The target is a putative pre-16S rRNA nuclease from Gammaproteobacteria.

Target sequence: MSRTAMGFDFGTKRIGVAAGQELTHTAQAIAVVRNDEKDGPWAAIKKLIDEWRPDVLVVGMPIAANGAESEICRAARTFGADLHDRFEIPVEFVDETLTSRAAEEMIKASVPAGKKIEKKRRALKDSVAAELILQTYLHEQGAVTHVG

Starting binder: DDEEEERAFRRFILYRVAFRIGRYIRALLRLQGLLRRMRRSGESREEIEKVINAIRFVLRFLNRAERQYRIVLLEIIIDEIREQ

Backbone model:
């Protein structure tokens, strides 16, 4: 199947956004939108959706270690519902516990530490996390829809 | 020092973007081959259009990566000239 996807790394202050393609299994961060502004993130998200025209929206879901639903997990679920209500595009959820850890390890191993680059390093981490969330979804779709 | 940290970060970003450019070019070559095979096999117009849309999508990624590459490379060159 050849669909375009958009992935979201939900956070209360910022939301990382990536775009990707199922046929090529490619994902790339395209924006970080503010979620702590008066009008919320919706105008920025609408611009991205209009530009990239995704067929499916993917939201990372942080699952609590004890199985209980955390506040951030509930907020991510609400965000996904709002996405569906506003844009009428199917929404899928991906467990981001492993992808968030993977993003941190990749940055830790690959990017120099330093006070002057701390903000840039943090922005890179947000971008990598959004890309990994979407990459996980794209790989799962390939494995499930193709028996080979 | 602080300036050395910024130089290392810029070089890391440049390499990361260059790697992506290579991946996107290879994806486009694969999509072009797929499109040729689909036309030979008589695939439907709808299925062919999906591949064409995938090509357009990857081209947008490539354009973004090329712009980023040029910006970071220029920053590196300007910094090197000022060091002389």
């Amino acid at each position: 199947m050849s669909r375009t996807a958009m992935g979201f790394d939900f956070g209360t202050k910022r939301i990382g956004v990536a775009a990707g393609q199922e046929l090529t299994h490619t994902a790339q961060a395209i924006a970080v939108v503010r979620n702590d502004e008066k009008d919320g993130p919706w105008a920025a998200i609408k611009k991205l959706i209009d530009e990239w025209r995704p067929d499916v929206l993917v939201v990372g879901m942080p699952i609590a270690a004890n199985g209980a639903e955390s506040e951030i997990c509930r907020a991510a679920r609400t965000f996904g519902a709002d996405l569906h209500d506003r844009f009428e595009i199917p929404v899928e959820f991906v467990d981001e516990t492993l992808t968030s850890r993977a993003a941190e390890e990749m940055i830790k191993a690959s990017v120099p530490a330093g006070k002057k680059i701390e903000k840039k390093r943090r922005a890179l981490k947000d971008s990598v996390a959004a890309e990994l969330i979407l990459q996980t979804y794209l790989h799962e779709q390939g494995a499930v829809t193709h028996v080979g | 020092d602080d300036e050395e940290e910024e130089r290392a970060f810029r070089r890391f970003i440049l390499y990361r973007v260059a790697f992506r450019i290579g991946r996107y070019i290879r994806a486009l070559l694969r999509l072009q081959g797929l499109l040729r095979r689909m036309r030979r096999s008589g695939e439907s117009r709808e299925e062919i259009e999906k591949v064409i849309n995938a090509i357009r999508f990857v081209l947008r990624f490539l354009n973004r990566a090329e712009r980023q590459y040029r910006i970071v490379l220029l920053e590196i060159i300007i910094d090197e000239i000022r060091e002389q």

Nothing here is measured in the lab: every structure and every outcome comes from a computational prediction.

The first binder mutant, E5D+F57P, is predicted to associate with the target on par with the starting design, which remains our reference. In helix 1, the shorter D5 trades target G114 for P112 and I117 in the same loop. In helix 2, F57 lies against target T4, A19, G20, Q21 and W52, whereas proline reaches only Q21. New hydrogen bonds from binder R64 and the F61 backbone to target Q28 may offset that loss.

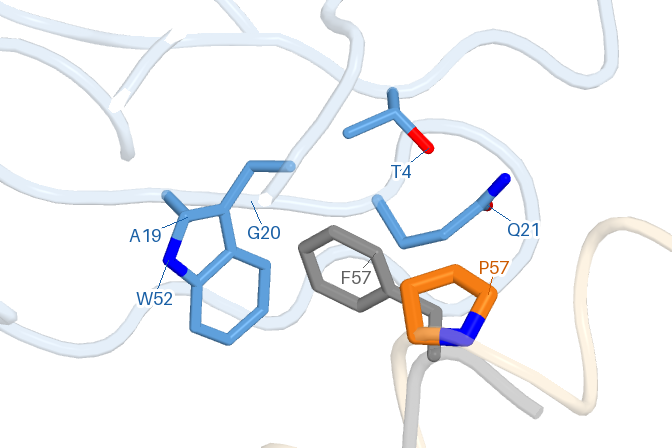
F57P with target T4, A19, G20, Q21 and W52, showing the old side chain in gray, the new one in orange and target residues in blue. In every panel, a dashed line is a polar contact in that particular model; some don't hold up in repeat predictions, and the text doesn't count them.

Next is D2H+L31N, and the predicted call is no real change in binding. Histidine rests on target K116 just as aspartate does. Further along helix 1, N31 only grazes target L23 and T24, where leucine sits snugly. Binder E6 gains a salt bridge to target K120, which may help compensate. Neither mutation is kept.

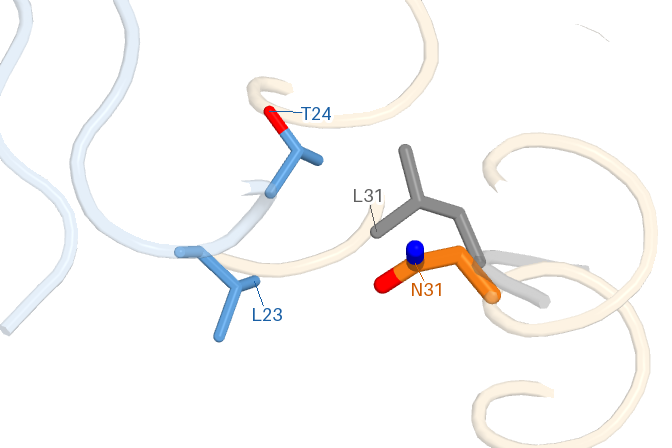
L31N beside target L23 and T24.

The E5L+K50Y mutant is likely to bind about as well as the reference. L5 adds target P112 and I117 to the existing G114 contact. In helix 2, Y50 settles against target M1, S2 and L23, where lysine merely brushes the first two. The extra packing brings no evident benefit, so the reference stands.

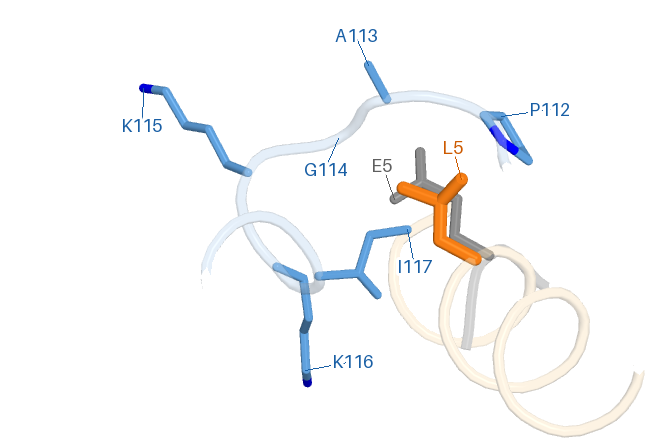
E5L against the target loop from P112 to I117.

D2E+F57Y is expected to leave affinity intact. E2 preserves both the negative charge and the contact with target K116. Y57 retains most of the phenylalanine's packing, losing target A19 but adding a hydrogen bond to the backbone of W52. Both mutations are chemically conservative, and neither is carried forward.

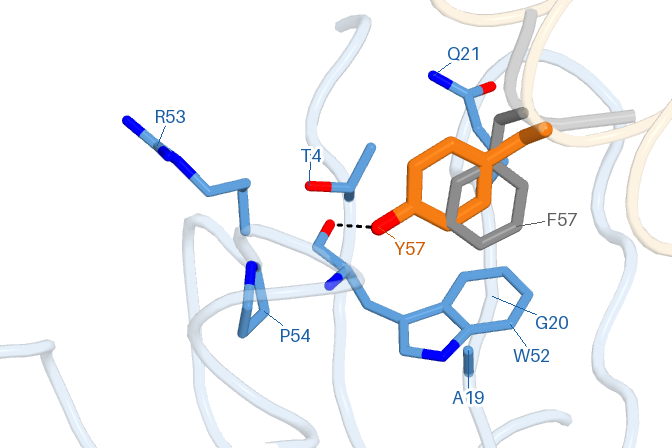
F57Y among target T4, A19, G20, Q21 and W52.

Once E5D+Y24N is introduced, the design becomes a tighter binder in the prediction. D5 again moves from target G114 to P112 and I117. In helix 1, N24 keeps the hydrogen bond to target Q28 without the tyrosine ring pressing against it, while binder R64 exchanges packing on target I30 for a salt bridge to E51. E5D gives no gain alongside F57P, which hints at Y24N, but the proline could be masking a benefit. The pair becomes the new reference.

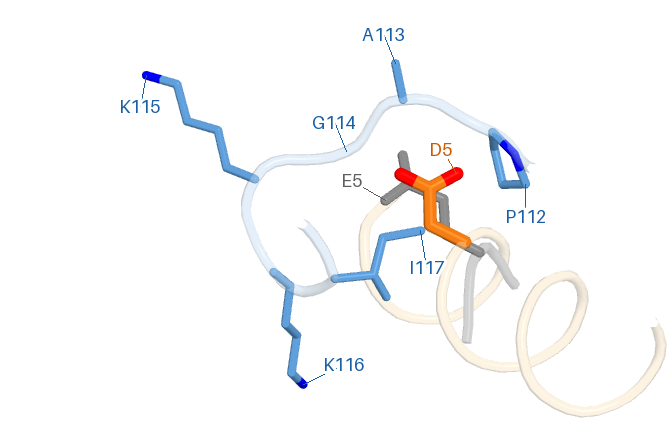
E5D beside the target loop containing P112, G114 and I117.

For the binder carrying N24A+L31F, modelled association is disfavored relative to this reference. Alanine has no side-chain group to hydrogen bond with target Q28 and finds no other stable partner. F31 meets target L23 and T24 as leucine does, but binder A27 comes off T24, perhaps displaced by the larger ring. Either mutation could be responsible, and both are dropped.

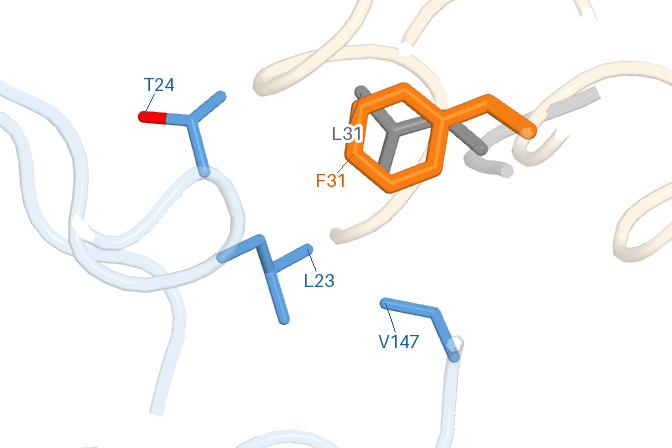
L31F with target L23, T24 and V147.

With E6F+L31F, the predicted call is reduced binding. Near the start of helix 1, F6 adds packing on target K120 to the contacts with K116 and I117, but removes a negative charge beside those lysines. Binder R16 loses target L124, and binder A27 again loses target T24. That recurrence casts suspicion on the bulk of F31, though it is not tested alone. The reference is unchanged.

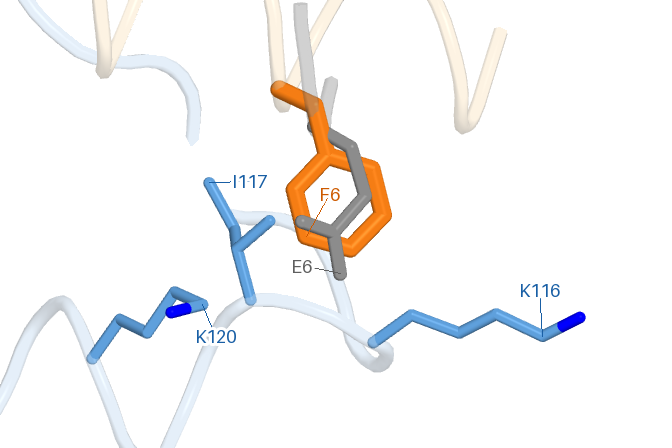
E6F next to target K116, I117 and K120.

The R20H+F57Y mutant is predicted to bind far more avidly than the reference, and replaces it. In the middle of helix 1, H20 stays against target Q28, swaps the salt bridge to E131 for a hydrogen bond, and gives up the bond to the A29 backbone. Y57 keeps all of the phenylalanine's packing and adds hydrogen bonds to target Q28 and the backbones of A19 and G20. Elsewhere, binder R23 engages target T26 and the H25 backbone, and binder F12 reaches target M106.

F57Y gives no gain in the earlier background, where it bonds to target W52 instead. One plausible reading is that smaller side chains at binder positions 20 and 24 let the tyrosine seat its hydroxyl against the target's strands, although H20 may also contribute directly.

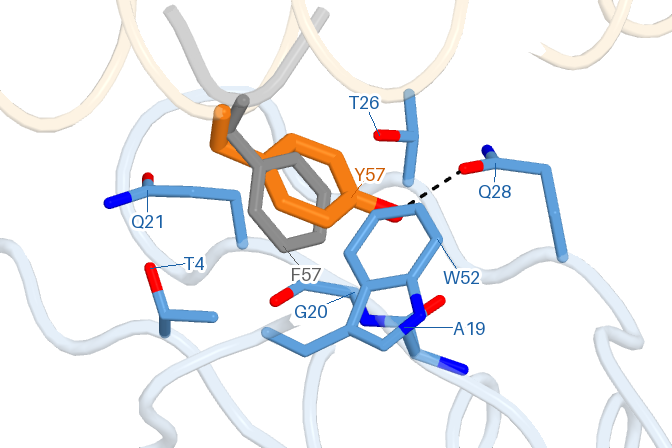
F57Y surrounded by target T4, A19, G20, Q21, T26, Q28 and W52.

R60Q+R64H, both in helix 2, is expected to leave affinity where it is. Q60 reproduces the arginine's hydrogen bond to the target E51 backbone and its packing on W52. H64 loses the salt bridge to target E51 and the bond to the I30 backbone, but lies against I30 and W52. Positive charge therefore seems dispensable here while the tryptophan stays covered. The reference keeps its arginines.

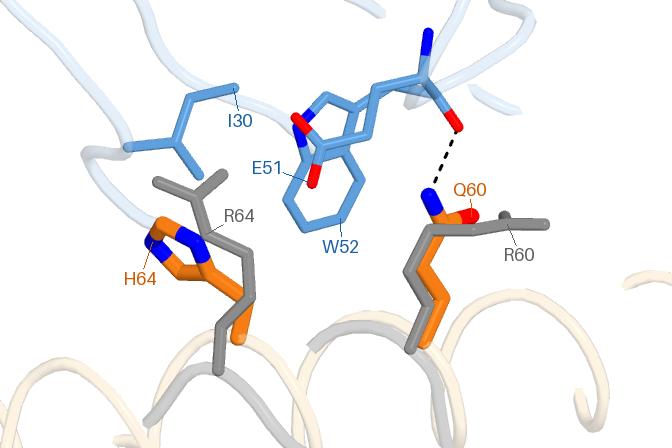
R60Q+R64H with target I30, E51 and W52.

Introducing F9L+F61L makes a weaker binder in the model. In helix 1, L9 holds on to target V111 and K120 but exchanges L124 for I117. In helix 2, L61 still touches target Q28 and W52, and its backbone bonds to Q28. Other contacts along that helix slip, however: binder K50 and A54 lose packing on target S2 and L23, respectively, and binder Y57 loses its bond to target A19. The pair is discarded.

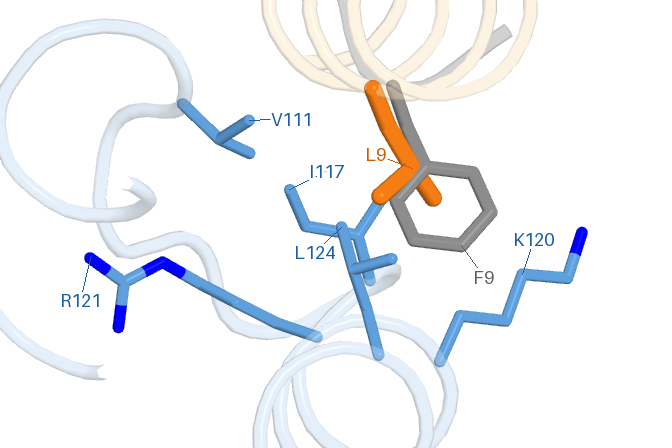
F9L among target V111, I117, K120, R121 and L124.

With F9L+A27K, predicted association is on par with the reference, which stays in place. L9 makes the same exchange of target L124 for I117. K27 extends the alanine's contact with target T24 to T26 and hydrogen bonds to the T24 backbone. Since leucine is tolerated at position 9 here, F61L is the likelier cause of the previous loss, unless K27 is making up for a cost.

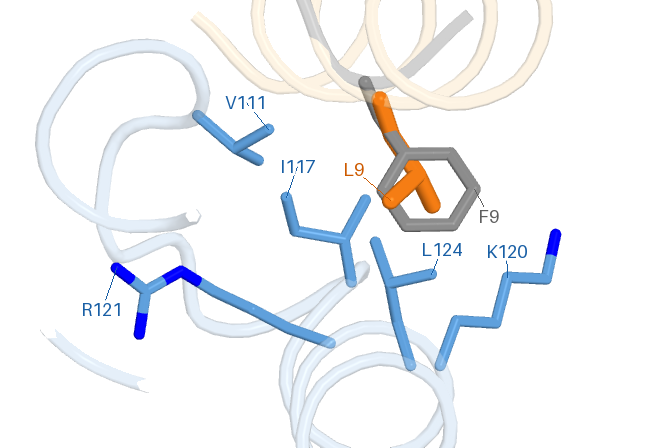
F9L facing target V111, I117, K120, R121 and L124.

For N24R+F61N, the predicted call is sharply reduced binding, and neither mutation is kept. In the reference, N24 only skims target T26 and Q28, while F61 rests on Q28 and W52. The mutant cannot be placed reliably on the target, so there are no new contacts to explain the result. Crowding by the long arginine and loss of the aromatic ring are both reasonable guesses.

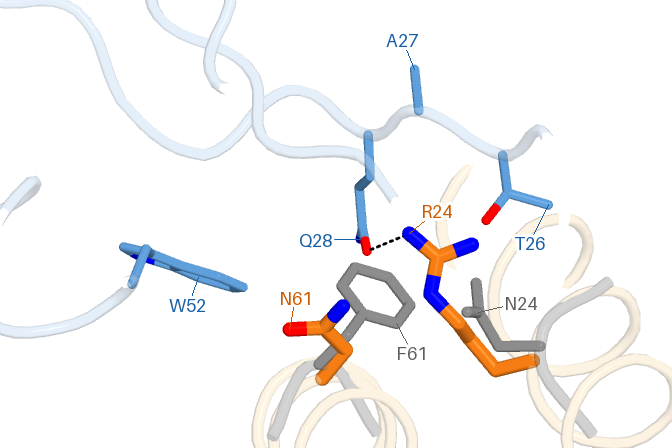
N24R+F61N with target T26, A27, Q28 and W52.

The D5P+A54G mutant is likely to bind about as avidly as the reference. Proline, often tolerated near the start of a helix, adds target A113 and G114 to the aspartate's contacts with P112 and I117. In helix 2, G54 lacks the methyl group that sits on target Q21 and L23, and makes only glancing contacts. Gains and losses may cancel, and the reference holds.

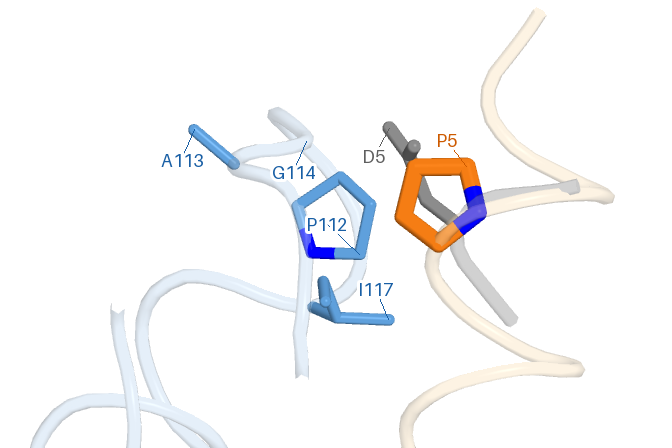
D5P along target P112, A113, G114 and I117.

N24D+A54I is expected to lower affinity greatly. D24 gains a hydrogen bond to target Q28, and I54 touches Q21 and L23 just as alanine does, so the direct contacts do not explain the drop. Binder K50, however, lets go of target S2, and binder F12 loses target M106. The branched isoleucine may wedge helix 2 outward, or the new charge at position 24 may be poorly accommodated. Both are rejected.

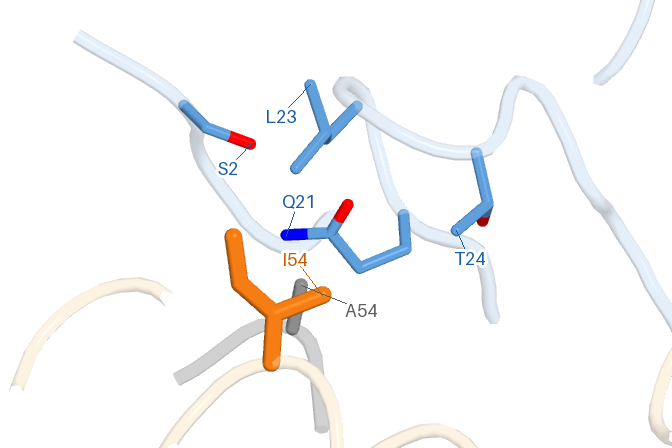
A54I near target S2, Q21, L23 and T24.

Once F9Y+R23Y is in place, the design is predicted to be a weaker binder. Y9 keeps the phenylalanine's contacts with target V111, K120 and L124. Y23 still lies on target T26 but forfeits the arginine's hydrogen bonds to Q135 and the H25 backbone. Those bonds are the most visible loss, although a hydroxyl in the largely nonpolar site around position 9 may also cost something. The reference is retained.

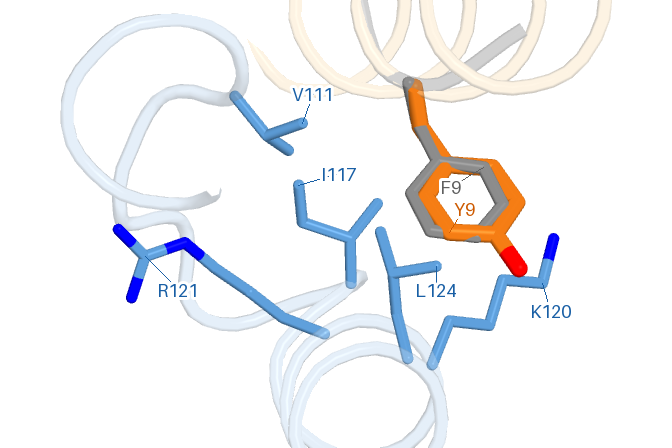
F9Y with target V111, I117, K120, R121 and L124.

For the binder carrying F9N+A54V, computed association is strongly disfavored relative to the reference. The small, polar N9 keeps only target L124, and the start of helix 1 disengages, with binder D2 and D5 losing target K116, P112 and I117. This suggests that a hydrophobic residue at position 9 anchors that end. V54 retains target Q21 and L23 but, like isoleucine, adds branched bulk and may share the blame. Neither mutation is adopted.

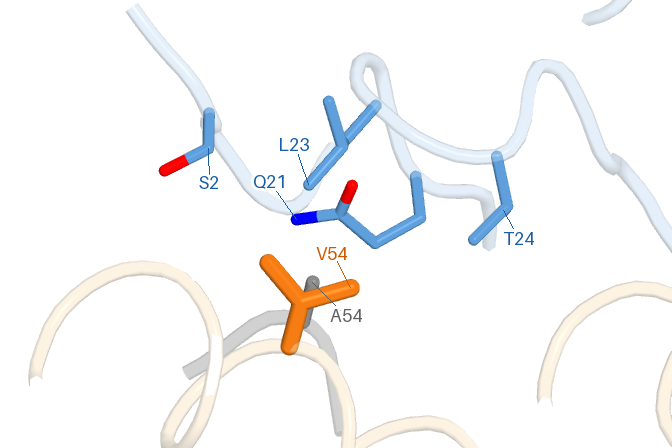
A54V beside target S2, Q21, L23 and T24.

The best design overall carries E5D+R20H+Y24N+F57Y. It is predicted to bind far better than the starting design, with a confidently modelled interface.

Final binder: DDEEDERAFRRFILYRVAFHIGRNIRALLRLQGLLRRMRRSGESREEIEKVINAIRYVLRFLNRAERQYRIVLLEIIIDEIREQ

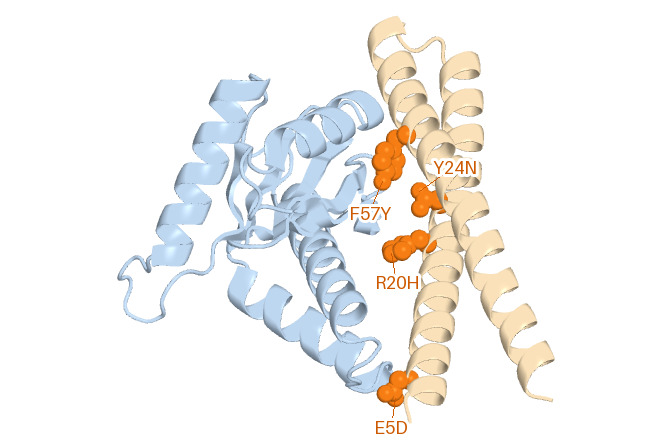
The whole final complex, with the target in pale blue, the binder in pale orange and the mutated side chains as orange spheres.

The predictions favor a binder whose helix 1 presents hydrophobic side chains, F9, F12 and I13, to the target patch around V111 and L124. Leucine can pass at position 9, but the mutants with asparagine or tyrosine there fare worse. Further along, the favored face turns polar: binder R16 and H20 engage target E131, binder R23 bonds to target H25 and Q135, and position 24 carries a small, neutral amide.

On helix 2, the predictions favor aromatic rings at 57 and 61 against target W52 and the neighboring strands. Y57 hydrogen bonds to those strands when accompanied by binder H20 and N24. Position 54 appears best kept small, while 60 and 64 can cover target W52 without being arginine, and positions 2 and 5 accept varied side chains.

The changes to avoid are branched residues at 54, phenylalanine at 6 or 31, tyrosine at 23, alanine or a charge at 24, and loss of the ring at 61. Each of these comes paired with another mutation, so its individual cost remains an inference.